# Substitutions in a minibinder against a DUF305 protein

The surface this binder covers is mostly helical, a stretch of isoleucine, leucine, valine and proline side chains mixed with polar and charged ones. It belongs to a DUF305 domain-containing protein from Pseudomonadota, and the binder is a helical miniprotein of 87 residues.

Target sequence: MSDVNYMRAMIPHHSIAVLTSIQAHIRDPRVRELADDSIEAQVREIAQMKRLIAELEQNPPPQLHPTCLHGCALNQLNGLRSGT

Starting binder: PMTRLEKMAKIAFDAMEDALKGPPGEEIAEVIKQLKEILKGFEDQVKADEDDEDEEDDEATKARTAILKSFAKKLTYIIKQLEAQLN

Predicted starting complex, target first:
């Protein structure tokens, strides 16, 4: 599933960004607060992506991907989907 | 504040470990490089805190240092796991 593959690729990048922001040597409490708020937003995105991956793996969508329809031999006349 | 930071770091570490259990879909060498830079930052911050003995000795600052040490240990473990996959 490309949706799952996208999220699985995005999660490590979010995790790296969170850890980078945590290890940043920030002394100004105003800047520290901005960094913490950014970290929280990314942590929420990680949680959302993990939840969506679990849901999609439990309830995979039907195989009605446009690529499959384009790749199937019956699409050769190209009139199949152009009218809808 | 340290509990908040610890929770956020745990989520990031857990997500990284989960992502690394799947098939290789990332550039592992680049991820290792970035993680090593983060680890050095944690270690430098811990060393600076320990070397600066004339700083404010409040309990929150000392607790932060101990948590940063814990993060460095976990990150070292993750880096070793990634390096094993690279080979």
């Amino acid at each position: 599933m490309s949706d799952v593959n996208y999220m699985r690729a995005m999660i490590p990048h979010h995790s790296i960004a969170v850890l980078t922001s945590i290890q940043a040597h920030i002394r100004d409490p105003r800047v520290r607060e901005l960094a913490d708020d950014s970290i929280e937003a990314q942590v929420r995105e990680i949680a959302q992506m993990k939840r969506l991956i679990a849901e999609l793996e439990q309830n995979p969508p039907p195989q009605l991907h446009p690529t499959c329809l384009h790749g199937c031999a019956l699409n050769q006349l190209n009139g199949l989907r152009s009218g809808t | 504040p340290m509990t908040r930071l610890e929770k956020m770091a745990k989520i990031a570490f857990d997500a990284m470990e989960d992502a690394l259990k799947g098939p290789p879909g990332e550039e592992i060498a680049e991820v290792i490089k970035q993680l090593k830079e983060i680890l050095k930052g944690f270690e430098d911050q811990v060393k600076a805190d320990e070397d600066d003995e004339d700083e404010e000795d409040d309990e929150a600052t000392k607790a932060r240092t101990a948590i940063l040490k814990s993060f460095a240990k976990k990150l070292t473990y993750i880096i070793k796991q990634l390096e094993a996959q690279l080979n």

None of these binders has been made or assayed, so every structure and every effect on binding is a prediction. Each variant is built on and compared with the baseline, the best design so far, which at first is the starting binder.

## 1. Met16 to Tyr and Phe42 to Tyr

Binder Met16, in helix 1, rests against target Pro12 and Ser15, while binder Phe42, in helix 2, meets target Gln23. What happens when both become tyrosine?

The pair is predicted to impair binding and is dropped. The variant cannot be placed reliably on the target, so its contacts are unknown. A rigid ring at position 16 or an added hydroxyl at 42 may fit poorly, but neither substitution can be singled out.

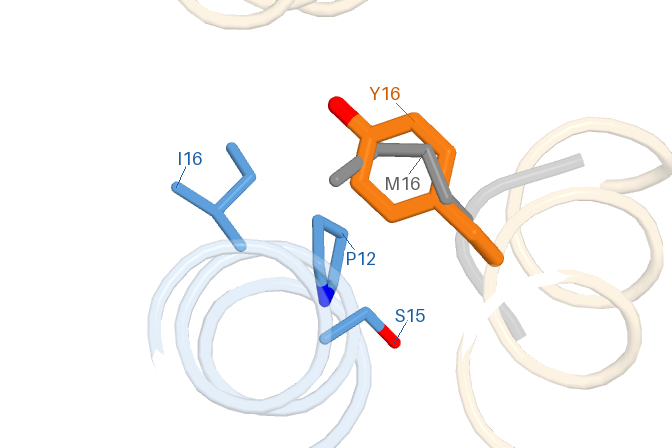
Met16 to Tyr near target Pro12, Ser15 and Ile16, with the old side chain gray, the new one orange and target residues blue. The close-ups each come from a single predicted structure, whose polar contacts are dashed; the text counts only contacts that most of the models share.

## 2. Gly22 to Lys

Gly22, in a binder loop, only grazes target Arg8. How does lysine fare there?

Computed binding is essentially unchanged, and the baseline stays. A positive charge near arginine might be expected to repel it, but the modelled complex is too uncertain to show where the lysine goes.

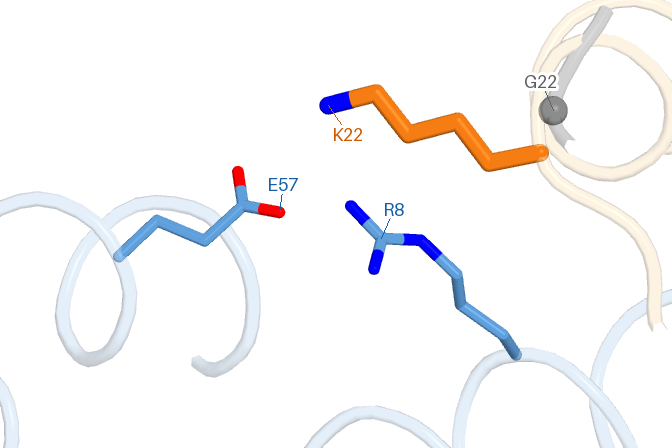
Gly22 to Lys, with target Arg8 and Glu57.

## 3. Asp18 to Gln and Glu26 to Thr

Binder Asp18, in helix 1, forms a salt bridge with target Lys50, and binder Glu26, in helix 2, brushes target Arg8, Ala9 and Pro12. What follows when they become glutamine and threonine?

Predicted binding holds level, and neither substitution is kept. No dependable structure emerges, though the result suggests that neither negative charge is essential.

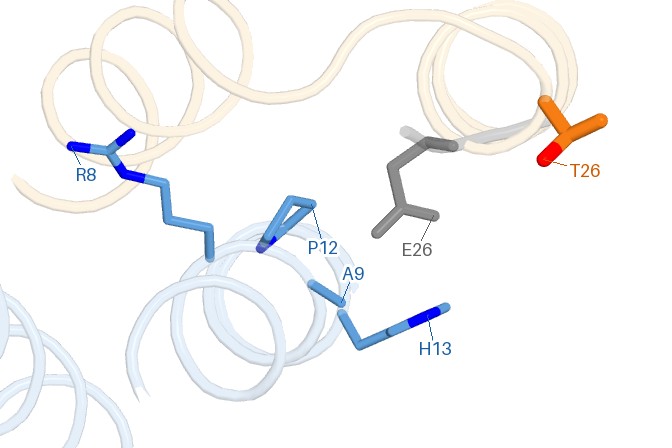
Glu26 to Thr, with target Arg8, Ala9, Pro12 and His13.

## 4. Arg64 to Asn

Arg64, in the binder's third helix, has no consistent contact with the target in this baseline. Does a switch to asparagine matter?

The substitution is computed to be neutral, so arginine remains. Asparagine makes no lasting contact either, which probably explains why the loss of length and charge goes unnoticed.

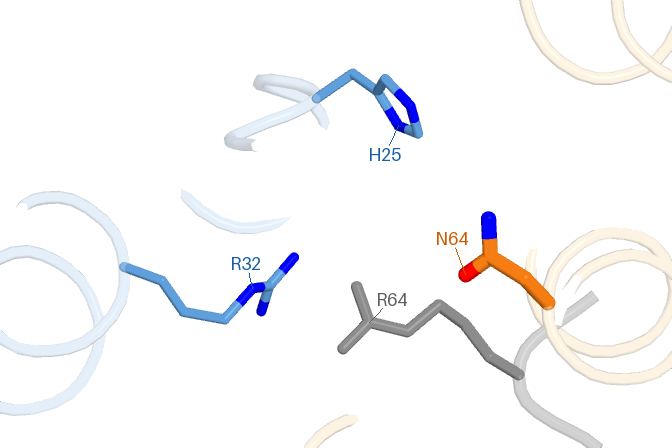
Arg64 to Asn, with target His25 and Arg32.

## 5. Leu5 to Val and Ile11 to Leu

Along binder helix 1, Leu5 touches target Ile22 and Ile11 touches target Val43. What do valine and leucine do in their places?

Computed binding stays about the same, and the baseline stands. Both new residues keep the old partners, as suits an exchange of similar hydrophobic groups. Binder Ala15, Asp18 and Pro23 also gain packing against target Ile46, Lys50 and Arg8, respectively, without a net benefit.

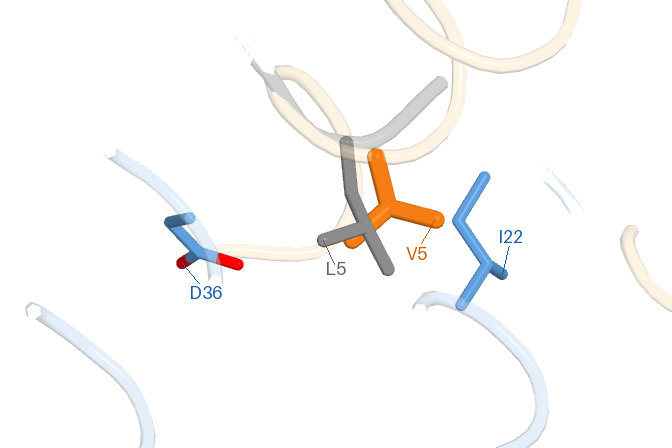
Leu5 to Val, with target Ile22 and Asp36.

## 6. Ile11 to Leu and Gly22 to Met

Binder Ile11 sits against target Val43, and the binder's loop residue Gly22 scarcely reaches target Arg8. What if leucine at 11 is paired with methionine at 22?

The pair is predicted to leave binding much as it is and is set aside. Leucine again meets target Val43, and methionine lies against target Arg8. That added contact may be too exposed to contribute much.

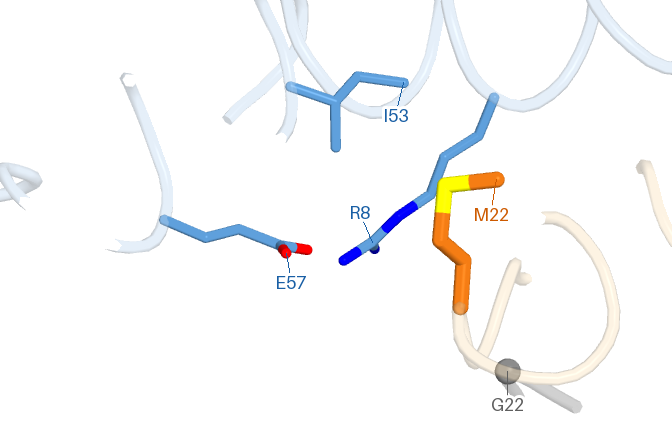
Gly22 to Met, with target Arg8, Ile53 and Glu57.

## 7. Ile38 to Met

Ile38, in binder helix 2, covers target Ile16 and Leu19. How does a longer, unbranched methionine compare?

Predicted binding hardly moves, and isoleucine stays. Methionine keeps target Ile16 but loses Leu19. Meanwhile binder Leu35 reaches target Ile16, binder Phe42 reaches target Leu19, and binder Arg64 hydrogen-bonds to the backbone of target Gln23. These gains may offset the loss.

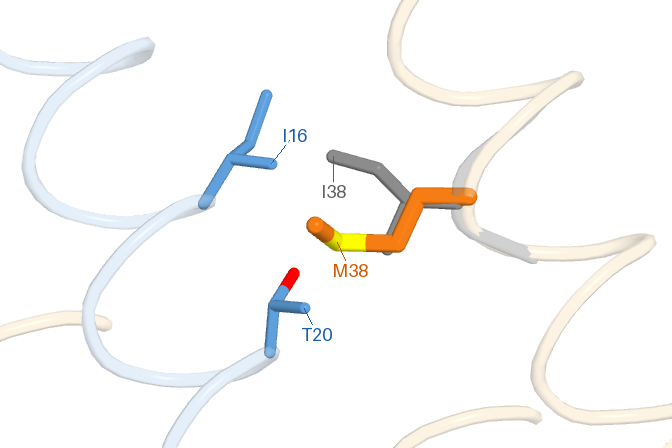
Ile38 to Met, with the old binder laid onto the new pose beside target Ile16 and Thr20.

## 8. Arg4 to Met

Near the start of binder helix 1, Arg4 forms a salt bridge with target Glu40. What is the effect of an uncharged methionine?

There is no appreciable change in computed binding, and the variant is not kept. Methionine finds no stable partner on the target. The salt bridge apparently adds little, as is common when water competes for surface charges.

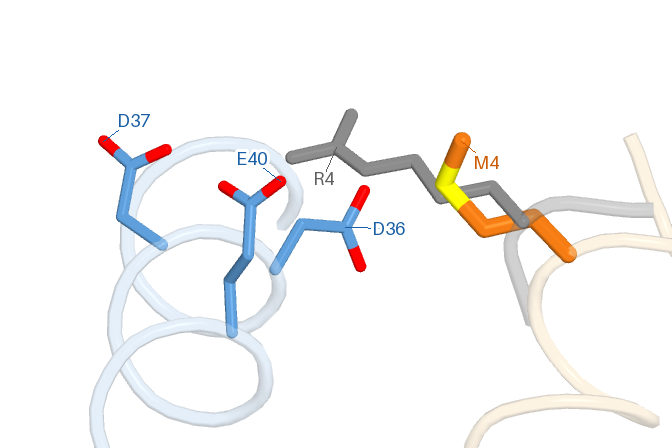
Arg4 to Met, with target Asp36, Asp37 and Glu40.

## 9. Ala9 to Leu and Ala19 to Asn

In binder helix 1, Ala9 lightly touches target Leu19 and Ile22, and Ala19 rests on target Pro12. What comes of enlarging them to leucine and asparagine?

Together they are computed to be neutral, so both alanines remain. Leucine contacts target Ile22, while asparagine trades target Pro12 for Arg8, lying against it and hydrogen-bonding to its backbone. Binder Ile38 gains a backbone hydrogen bond to target Gln23. The cost of stripping water from polar groups may cancel these gains.

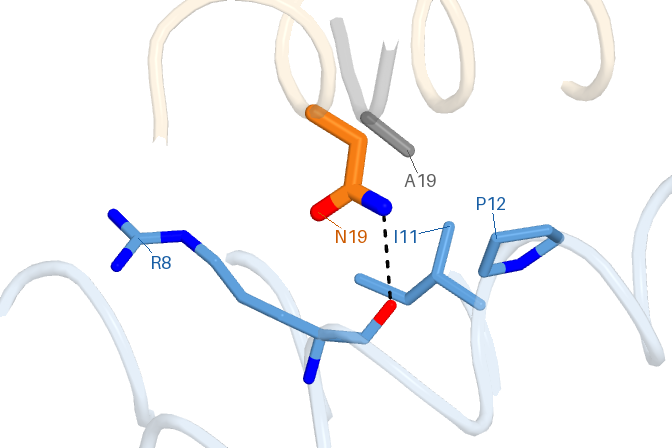
Ala19 to Asn, with target Arg8, Ile11 and Pro12.

## 10. Pro23 to Ala

Pro23, in the loop between the binder's first two helices, makes glancing contact with target Arg8. What does alanine do here?

It is predicted to boost binding greatly, and this variant becomes the baseline. Ala23 has no regular target contact, but binder Leu20 now meets target Pro12, while binder Asp18 loses its salt bridge to target Lys50. Proline restricts the backbone, so removing it may let the end of helix 1 settle more closely against the target.

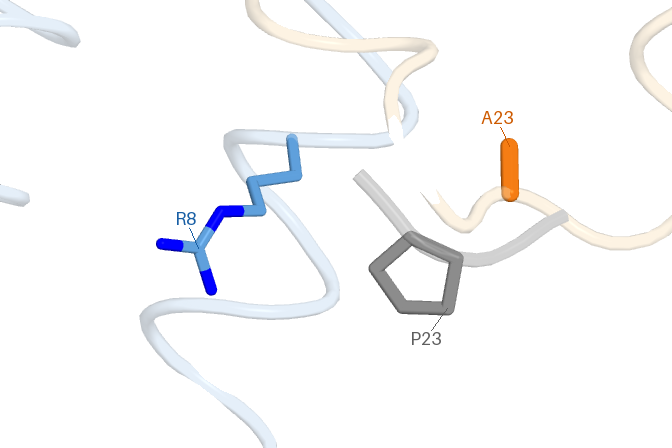
Pro23 to Ala, with target Arg8.

## 11. Leu5 to Asp

Binder Leu5 lies against target Ile22 in the new baseline. How does a negatively charged aspartate fare in its place?

Computed binding goes up, and Asp5 joins Ala23 in the baseline. Aspartate still touches target Ile22, and binder Met8 loses contact with target Glu40, so the contacts do not explain the gain. Aspartate can stabilize the beginning of a helix, a possible advantage that valine in variant 5 lacks.

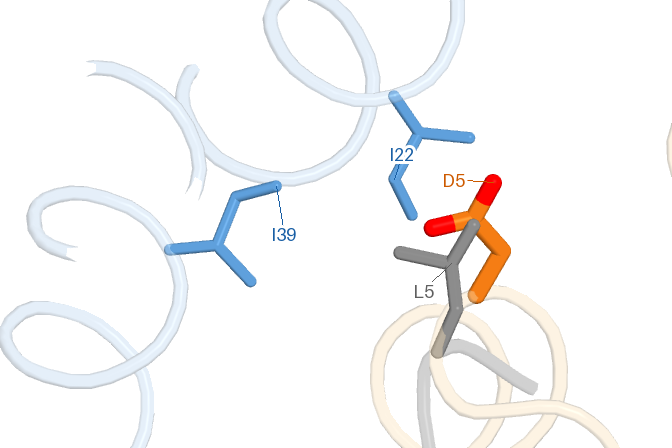
Leu5 to Asp, with target Ile22 and Ile39.

## 12. Ile11 to Ser

Binder Ile11, midway along helix 1, presses against target Val43. What happens with a small, polar serine?

Serine is predicted to diminish binding sharply, and isoleucine is retained. The new side chain only skims target Val43. Since leucine preserves that contact and is tolerated in variants 5 and 6, the position probably needs hydrophobic bulk more than one exact shape.

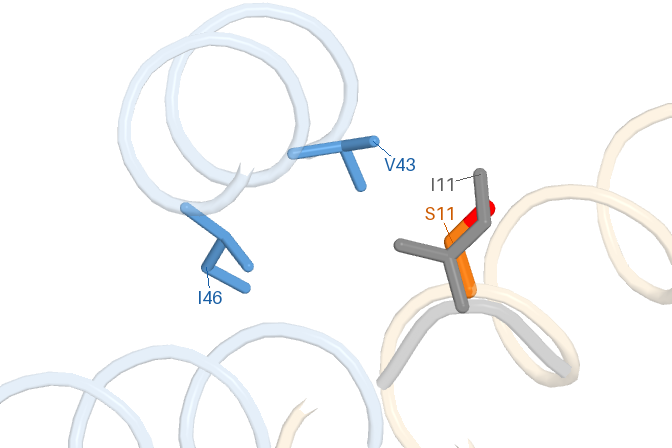
Ile11 to Ser, with target Val43 and Ile46.

## 13. Met8 to Ala and Asp18 to Glu

In binder helix 1, Met8 contacts target Ile39 and Val43, while Asp18 now lacks a regular partner. What results from alanine at 8 and glutamate at 18?

The pair is predicted to improve binding, and both enter the baseline. Ala8 only brushes target Val18, Ile22, Ile39 and Val43, and Glu18 has no persistent contact. A smaller side chain may relieve crowding, and glutamate generally favors helices more than aspartate does, but the credit cannot be assigned to either alone.

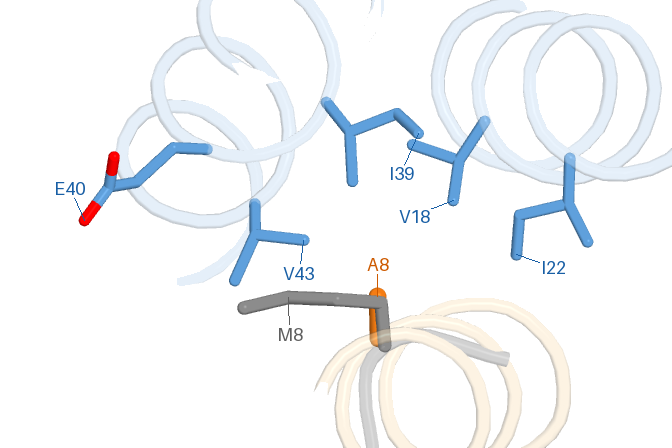
Met8 to Ala, with target Val18, Ile22, Ile39, Glu40 and Val43.

## 14. Leu75 to Ile

Leu75, in binder helix 3, just reaches target Leu19. Does its isomer isoleucine behave differently?

Predicted binding is about equal, so leucine stays. Isoleucine makes no sustained target contact, and binder Met16 exchanges target Pro12 for Ile16. Position 75 seems too peripheral for this modest change to matter.

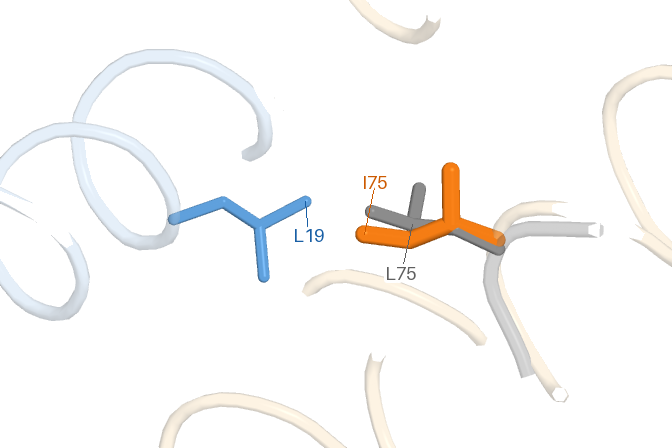
Leu75 to Ile, with target Leu19.

## 15. Gly41 to Leu

Gly41, in binder helix 2, is in faint contact with target Gln23. What does adding a leucine side chain do?

The substitution is computed to be unfavorable, and glycine is kept. Leucine does lie against target Gln23, but the neighboring binder Phe42 loses a contact it has with target Ile22 in the baseline. The added bulk may hold that ring away from a more useful hydrophobic partner.

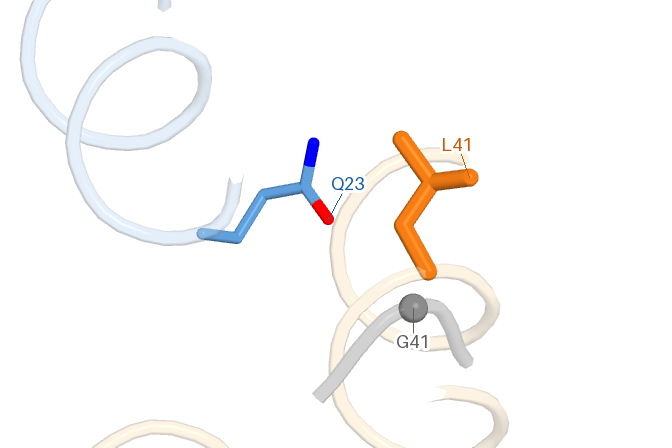
Gly41 to Leu, with target Gln23.

## 16. Phe13 to Met

Phe13, in binder helix 1, leans on target Leu19. How does a flexible methionine compare with the aromatic ring?

Computed binding remains similar, and the baseline is unchanged. Methionine also contacts target Leu19, suggesting that a sizable nonpolar side chain serves here with or without a ring.

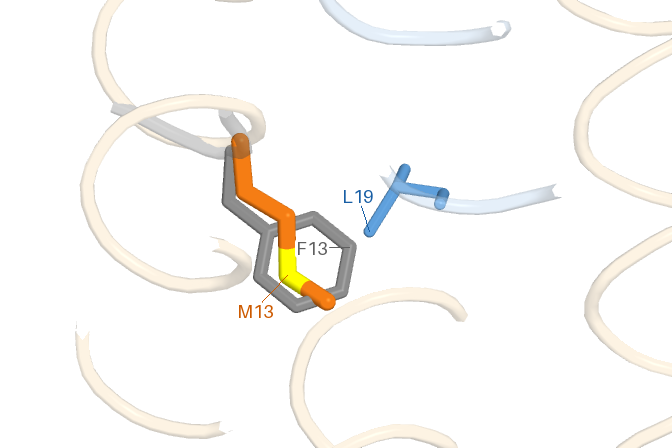
Phe13 to Met, with target Leu19.

## What this target wants from a binder

The best design overall is variant 13, which carries Leu5 to Asp, Met8 to Ala, Asp18 to Glu and Pro23 to Ala. Its predicted binding is far better than the starting binder's, and its interface is modelled with confidence.

Final binder: PMTRDEKAAKIAFDAMEEALKGAPGEEIAEVIKQLKEILKGFEDQVKADEDDEDEEDDEATKARTAILKSFAKKLTYIIKQLEAQLN

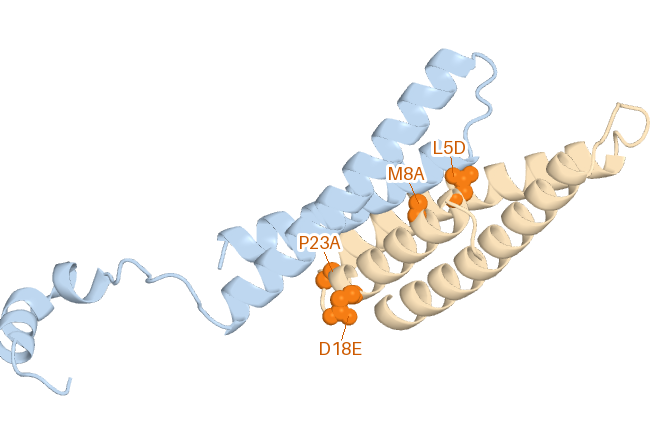
The whole final complex, with the target pale blue, the binder pale orange and the side chains that differ from the start as orange spheres.

The predictions favor a largely nonpolar face on binder helix 1. Position 11 has the clearest requirement, a hydrophobic side chain such as isoleucine or leucine against target Val43. Binder Ala12 fits against target Ser15, Val18 and Leu19, with a backbone hydrogen bond to that serine. Phenylalanine or methionine at 13 covers target Leu19, and binder Met16, Ala19 and Leu20 gather around target Pro12.

The other helices complete the modelled interface, although most of their positions are not tested individually. Binder Gln34 and Ile38 cover target Ile16, and binder Phe42 and Phe71 meet target Ile22. Hydrogen bonds join binder Gln45 to target His25 and binder Arg64 to the backbone of target Ile22.

Around these contacts, the predictions favor a binder with alanine in place of proline at 23, aspartate at 5, and alanine at 8 together with glutamate at 18. They argue against serine at 11, a bulky leucine at 41, and the pair of tyrosines at 16 and 42. Salt bridges to target Glu40 and Lys50 appear dispensable, and extra contacts with target Arg8 bring no evident gain in predicted binding.